# A nanobody against a Dyadobacter CN hydrolase domain

The surface this nanobody covers, on a CN hydrolase domain-containing protein from Dyadobacter, consists of two helical stretches and their neighbouring loops. Nothing here has been made or tested; structures and binding effects alike are predictions.

Target: MLVFIPNQPRQVYSKQYLHADEEPYFIPGRKPVLIRWKERTISFAICYEVFVPEHACNVIQNGADIYIASVAKSAKGVVRAYKRLAQIAGDFGITVLMANSVGYQDNFQSAGFSASWSKDGELAGQLGDEADKLLLFNL

Starting binder: DVQLVESGGGLVQPGGSLRLSCAASESISKGKAMAWYRQGPGEQRELVAVITVDGTTSYADSVKGRFTISRDNAKNMVYLLMSNLRPEDTAVYYCNRPNSEPWGQGTQVTVSS

Predicted starting complex, target first:
Amino acid sequence: MLVFIPNQPRQVYSKQYLHADEEPYFIPGRKPVLIRWKERTISFAICYEVFVPEHACNVIQNGADIYIASVAKSAKGVVRAYKRLAQIAGDFGITVLMANSVGYQDNFQSAGFSASWSKDGELAGQLGDEADKLLLFNL
Amino acid sequence: DVQLVESGGGLVQPGGSLRLSCAASESISKGKAMAWYRQGPGEQRELVAVITVDGTTSYADSVKGRFTISRDNAKNMVYLLMSNLRPEDTAVYYCNRPNSEPWGQGTQVTVSS
């Protein structure tokens, strides 16, 4: 995942917790990436990492108050991801954002439905399956 | 209502051990991650350990291998076992949910010879 902040060098977050089918082909990232922006501390997760309890616990320990998940999920995957991300938001008192792709990729259809959760675990905003939409939320 | 009550602090020699306790109301702790923080003289409050409801933990680098966070969900209690204490661990210790207010009064830990 590439991270761009105005007037700062490009940063790279490498997935720290691989799925078992990724392990033969990739080396896991070893460093957390936390971005300080407008008095907020932003953390990142890639796909499977949202289901790794240690990942969420570690980003909280490092001071995150915003959790951004980048995923590529089918309609079934979105239902499972929504439940988990709402739990993270409510359990840790943290704002959660999910960016999901729209359309066919690899061997499956990404369903869209990018969303946000407030720190009480409630859905705060949601997109449909349309491309090129913006999700607005208050911090 | 008193919602967070920290206890178990005291004066201890370097290398000693203490066990802190936190009584947290059900409205704060049930189904939620809990944490211990500390604040030294003239310093900002820092997070030292986190525990989820199912027992997943994380620690600040400065306390890894020396401190152990645990919880009893049936009793709404959170604990911090501190071992091999150093003068740098001297602080007021607080428990809370992550990213939450208000705070309890805390419990003072003083590590001095």

Numbering is sequential along each chain, without an antibody scheme. Each round makes swaps in the parent, the best binder so far.

## CDR contacts around F92

Problem: Binder T52 rests on target F92, while binder S58 packs against target C57, N58 and Q61, hydrogen-bonding to N58. Do T52Y and S58H favour binding or disfavour it?

Solution: They strongly disfavour it, by prediction. No reliable pose emerges, perhaps because the rings crowd the helices.

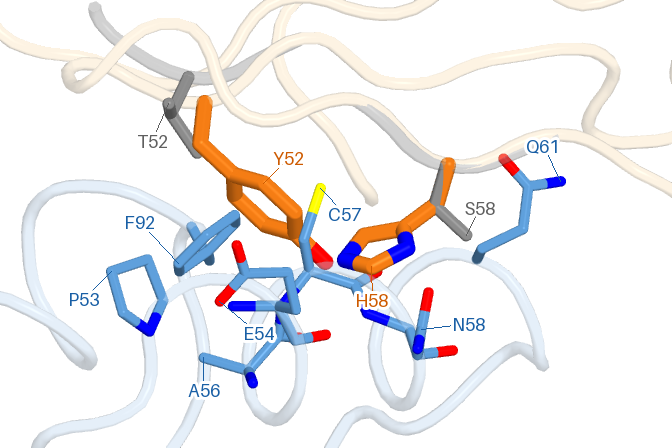
T52Y and S58H overlaid on the parent's pose near target C57, Q61 and F92, with old side chains gray, new ones orange and target residues blue. Throughout, dashed lines are the polar contacts of just the one model drawn; some don't hold up in repeat predictions, and the text doesn't count them.

Problem: Binder G31 grazes target D91, and binder P98 lies against target I60 and F92. How does the G31I, P98T variant compare with the parent?

Solution: Its predicted affinity falls far short. Its placement is uncertain; losing glycine's flexibility or proline's rigid, nonpolar ring may be responsible.

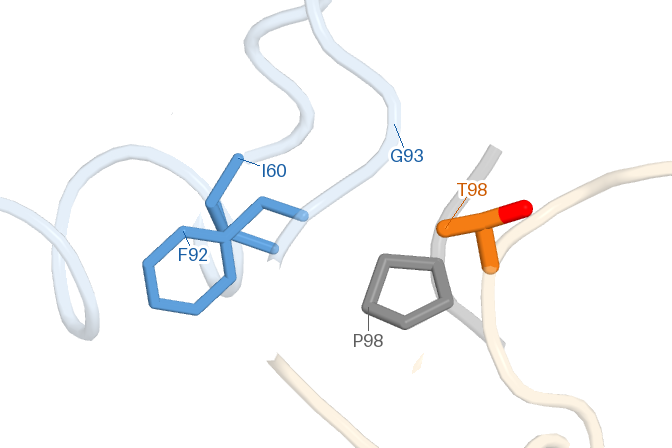
P98T overlaid on the parent's pose beside target I60 and F92.

Problem: Would G31H and P98E, at those same contacts, disrupt binding together with Y59P, whose tyrosine brushes target Q61?

Solution: Yes, severely, in the prediction. No convincing pose remains. A charge should suit the nonpolar I60 and F92 poorly, though any of these swaps could contribute.

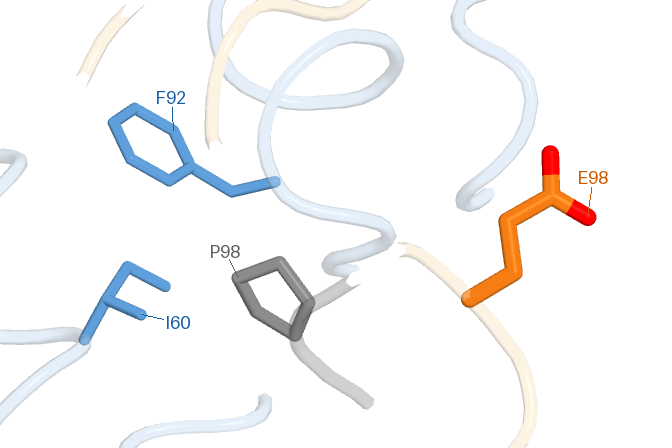
P98E overlaid on the parent's pose beside target I60 and F92.

## Q61 and the adjoining loop

Problem: Binder Y59 skims target Q61, and binder N99 hydrogen-bonds to target F92's backbone. With Y59G and N99K, is binding increased, decreased or unchanged?

Solution: Predicted binding is increased, and this becomes the parent. G59's backbone hydrogen-bonds to Q61. K99 bonds to target G63's backbone and forms a salt bridge with target D65, as suits a long, positive side chain. Either swap may supply the gain.

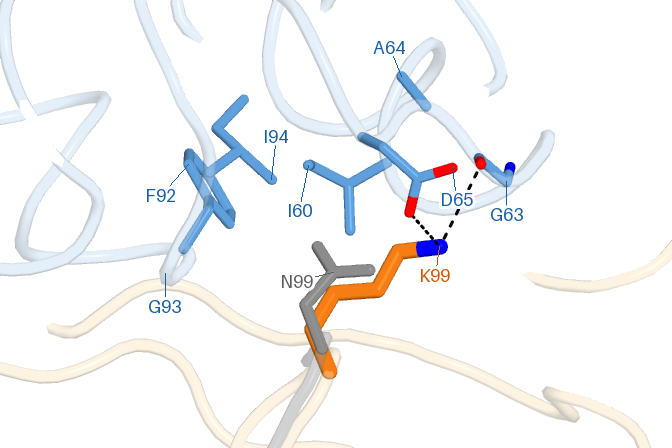
N99K among target G63, D65 and F92.

Problem: Binder S58 touches target C57, N58 and Q61, and binder K99 holds target G63 and D65. How do S58H and K99W alter recognition?

Solution: Modelled recognition worsens greatly, with no dependable pose. Tryptophan cannot make the salt bridge, and histidine at 58 is again suspect.

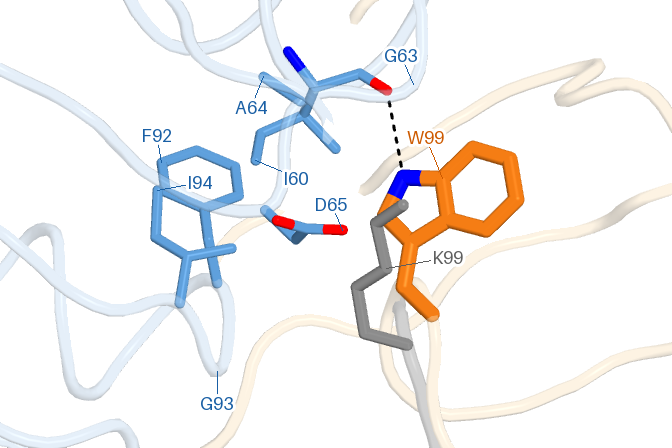
K99W near target G63 and D65.

Problem: Binder K32 hydrogen-bonds to target G90's backbone, and binder G59 to target Q61. Should K32Y with G59Y keep, gain or lose binding?

Solution: It is expected to lose binding. Y32 merely packs on G90 and Y59 hardly reaches Q61. The missing hydrogen bonds probably outweigh new packing between binder K99 and target D65.

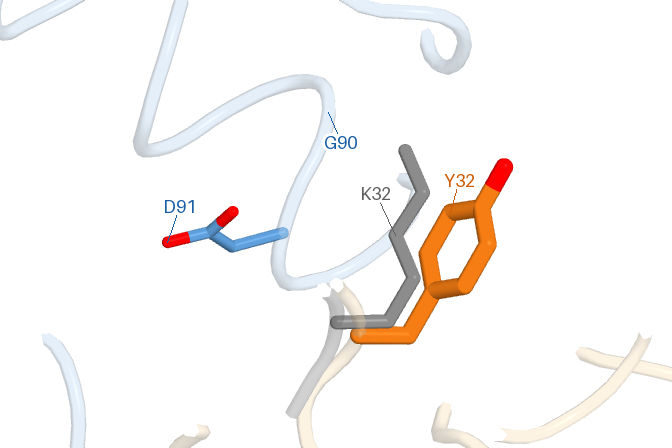
K32Y beside target G90 and D91.

Problem: Binder T57 grazes target C57, binder S58 bonds to target N58, and binder G59 to target Q61. Do T57E, S58V and G59A favour binding or disfavour it?

Solution: They are predicted to disfavour it heavily. E57 finds no lasting partner, V58 packs without hydrogen-bonding, and binder A59 and L47 both lack backbone bonds to Q61. Those polar losses plausibly explain it.

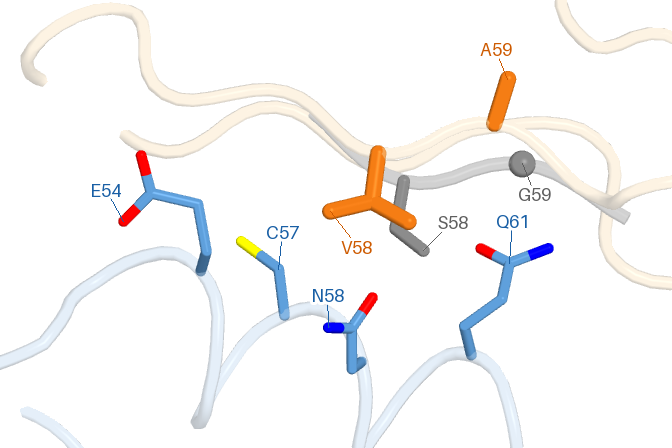
S58V and G59A near target C57, N58 and Q61.

## The helix bearing G90 and D91

Problem: Binder K32 bonds to target G90, binder T52 packs on target F92, and binder S58 meets target C57, N58 and Q61. How does the K32Y, T52A, S58N variant compare with the parent?

Solution: It outperforms the parent in predicted affinity and replaces it. Y32 only brushes G90 and D91, A52 retains F92, and binder N58 packs on C57 and Q61. Binder V53 now meets D91. A smaller residue at 52 may allow closer seating, but with hydrogen bonds lost, the contacts leave the gain largely unexplained.

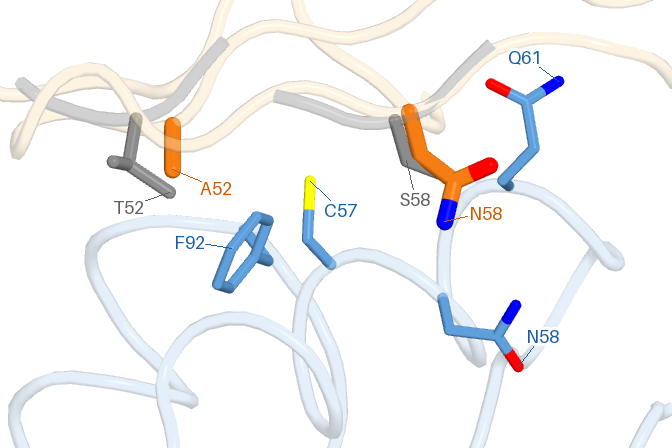
S58N and T52A against target C57, Q61 and F92.

Problem: Binder V53 packs on target D91, binder D54 skims target P53, and binder G59 bonds to target Q61. Would V53D, D54G and G59M disrupt binding?

Solution: Yes, predicted binding drops sharply. D53 and M59 make only glancing contact, G54 nothing steady, and binder A52 leaves target F92, despite added bonds from binder A33 and K99. Repulsion between D53 and D91 may contribute.

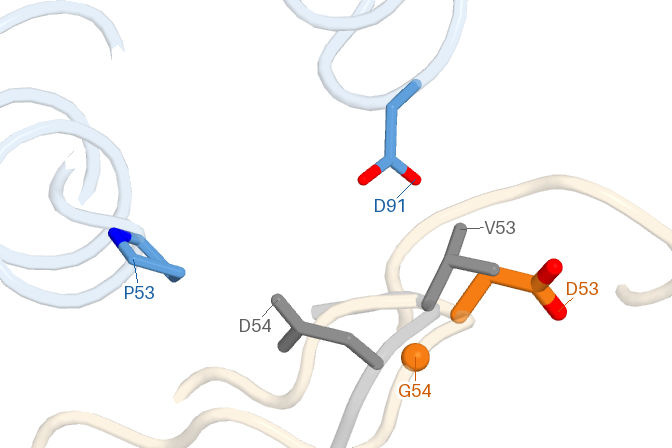
V53D and D54G near target P53 and D91.

Problem: Binder G31 grazes target D91, binder A52 rests on target F92, and binder N58 on target C57 and Q61. With G31Y, A52S and N58V, is binding increased, decreased or unchanged?

Solution: Greatly decreased, as computed. Y31 has no steady partner, S52 trades F92 for a faint touch of D91, and V58 keeps only C57. Binder V50 and G59 lose their bonds to Q61, suggesting the binder has shifted away from it.

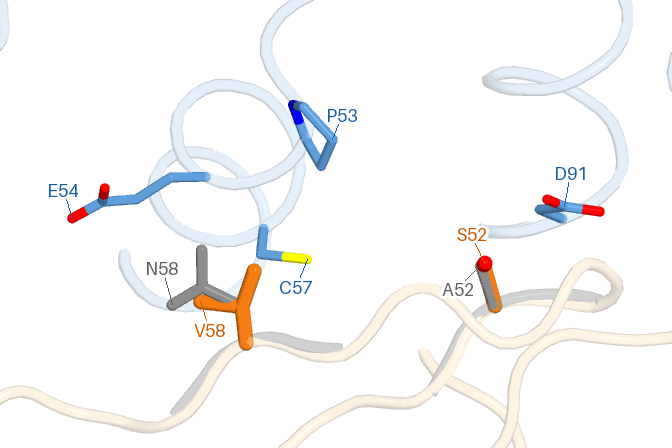
N58V and A52S near target C57 and D91, with the old binder overlaid on the new pose.

Problem: Binder V53 packs on target D91, while binder S100 has no regular partner. How do V53S and S100R alter recognition?

Solution: Modelled recognition improves, giving a new parent. S53 hydrogen-bonds to D91 through both backbone and side chain, while R100 just reaches target K119. Binder A33 gains contact with D91 and binder R97 bonds to target G90's backbone, though binder V50 loosens from Q61 and binder P98 from I60. A hydroxyl plausibly suits the carboxylate better than valine does, but the swaps are not tested separately.

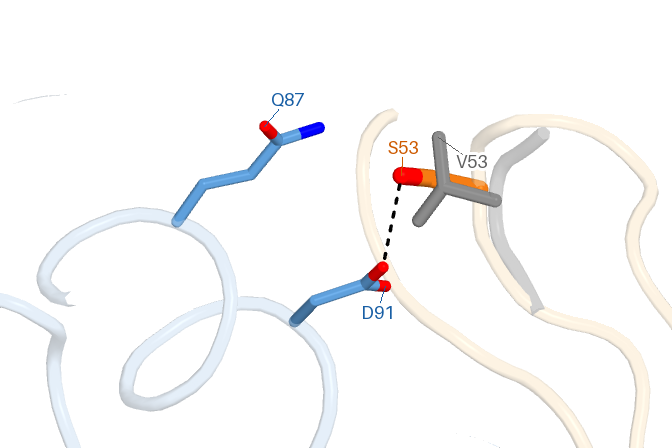
V53S beside target Q87 and D91.

Problem: Binder G31 skims target D91, binder A52 packs on target F92, and binder G59 bonds to target Q61. Should G31K, A52D and G59W keep, gain or lose binding?

Solution: They are likely to lose binding, by prediction. K31 adds little and W59 preserves the backbone bond. D52 packs on target C57 and F92 but brings its negative charge near D91, a probable penalty, and binder R97 releases G90.

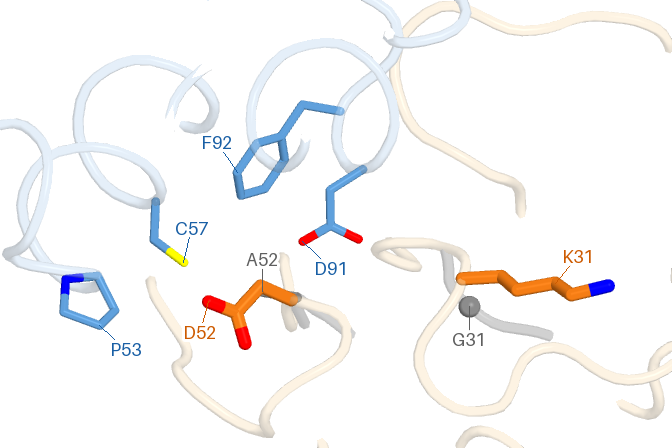
A52D and G31K near target C57, D91 and F92.

Problem: Binder S53 hydrogen-bonds to target D91, and binder G59 to target Q61. Do S53M and G59A favour binding or disfavour it?

Solution: The prediction is that they disfavour it. A59 keeps its bond while M53 scarcely meets D91, which points to the lost serine bonds.

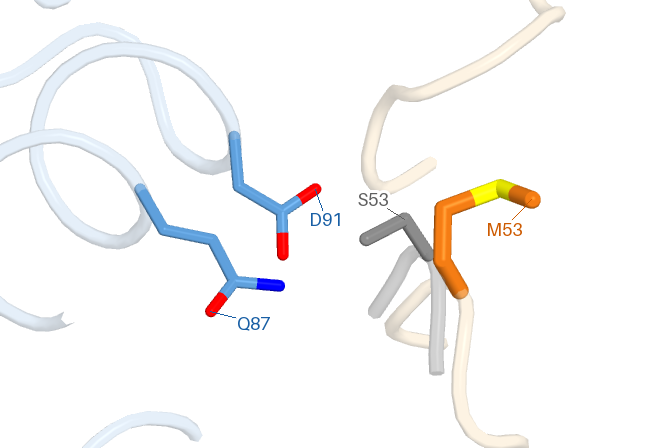
S53M beside target Q87 and D91.

## The span from C57 to F92

Problem: Binder A33 packs on target D91 and F92, with backbone bonds to D91; binder N58 lies on target C57 and Q61. How does the A33D, N58A variant compare with the parent?

Solution: It falls far short in predicted affinity, with no trustworthy pose. Aspartate would press a like charge against D91, and alanine probably gives up packing.

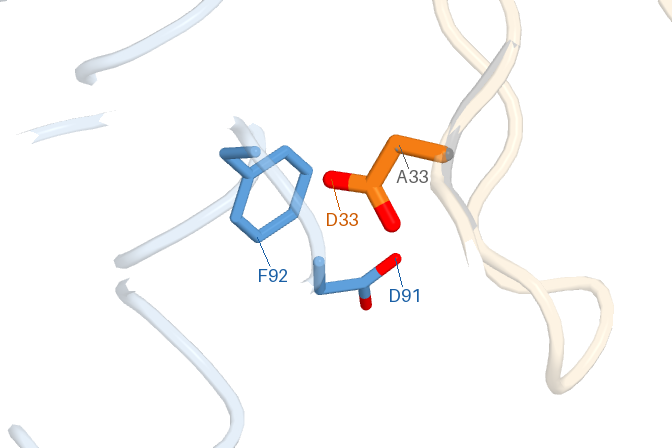
A33D overlaid on the parent's pose beside target D91 and F92.

Problem: Binder V50 lightly touches target C57, I60, Q61 and F92, and binder G59 bonds to Q61. Would V50W and G59S disrupt binding?

Solution: Yes, drastically, as modelled. No credible pose appears, perhaps because tryptophan overfills the space between the helices.

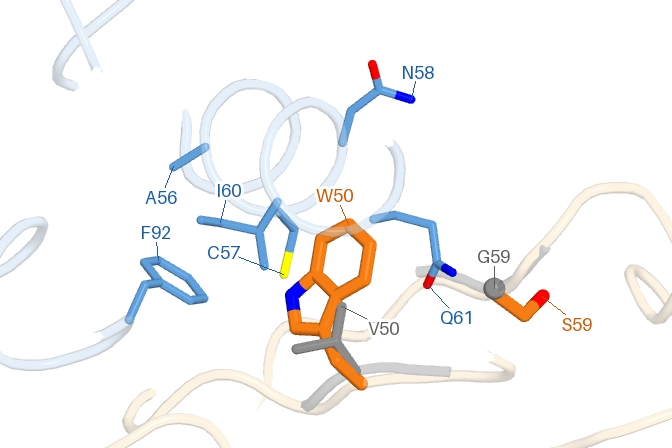
V50W and G59S overlaid on the parent's pose near target C57, I60, Q61 and F92.

## What the target wants

The best design carries K32Y, T52A, V53S, S58N, Y59G, N99K and S100R. Its predicted binding is far better than the start's, with moderate confidence in the interface.

Final binder: DVQLVESGGGLVQPGGSLRLSCAASESISKGYAMAWYRQGPGEQRELVAVIASDGTTNGADSVKGRFTISRDNAKNMVYLLMSNLRPEDTAVYYCNRPKREPWGQGTQVTVSS

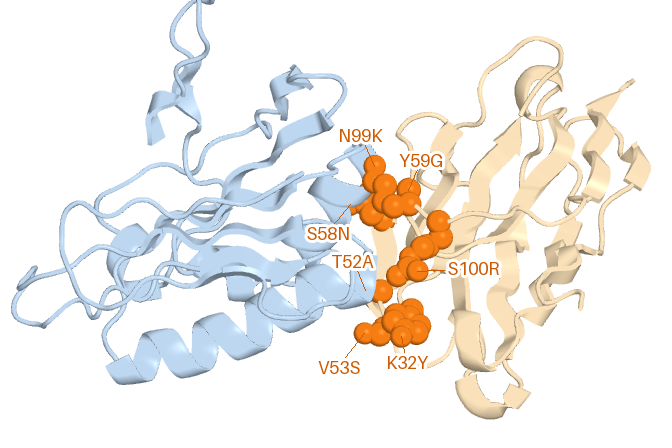
The final complex, target pale blue and binder pale orange, with changed side chains as orange spheres.

The predictions favour compact, nonpolar binder residues against target F92: A33, A52 and P98. Target D91 suits A33's backbone and a small hydrogen-bond donor, binder S53. Target Q61 takes backbone bonds from binder L47 and G59, while binder T56 and N58 cover target C57. Long, positive side chains serve the loop and helix end, with binder K99 reaching target D65 and binder R97 bonding to target G90.

They argue against acidic residues at binder positions 33, 52 and 53, large rings at 50, 52, 58 and 99, and replacing binder G31, G59 or P98. Because swaps always come in groups, each preference remains an inference.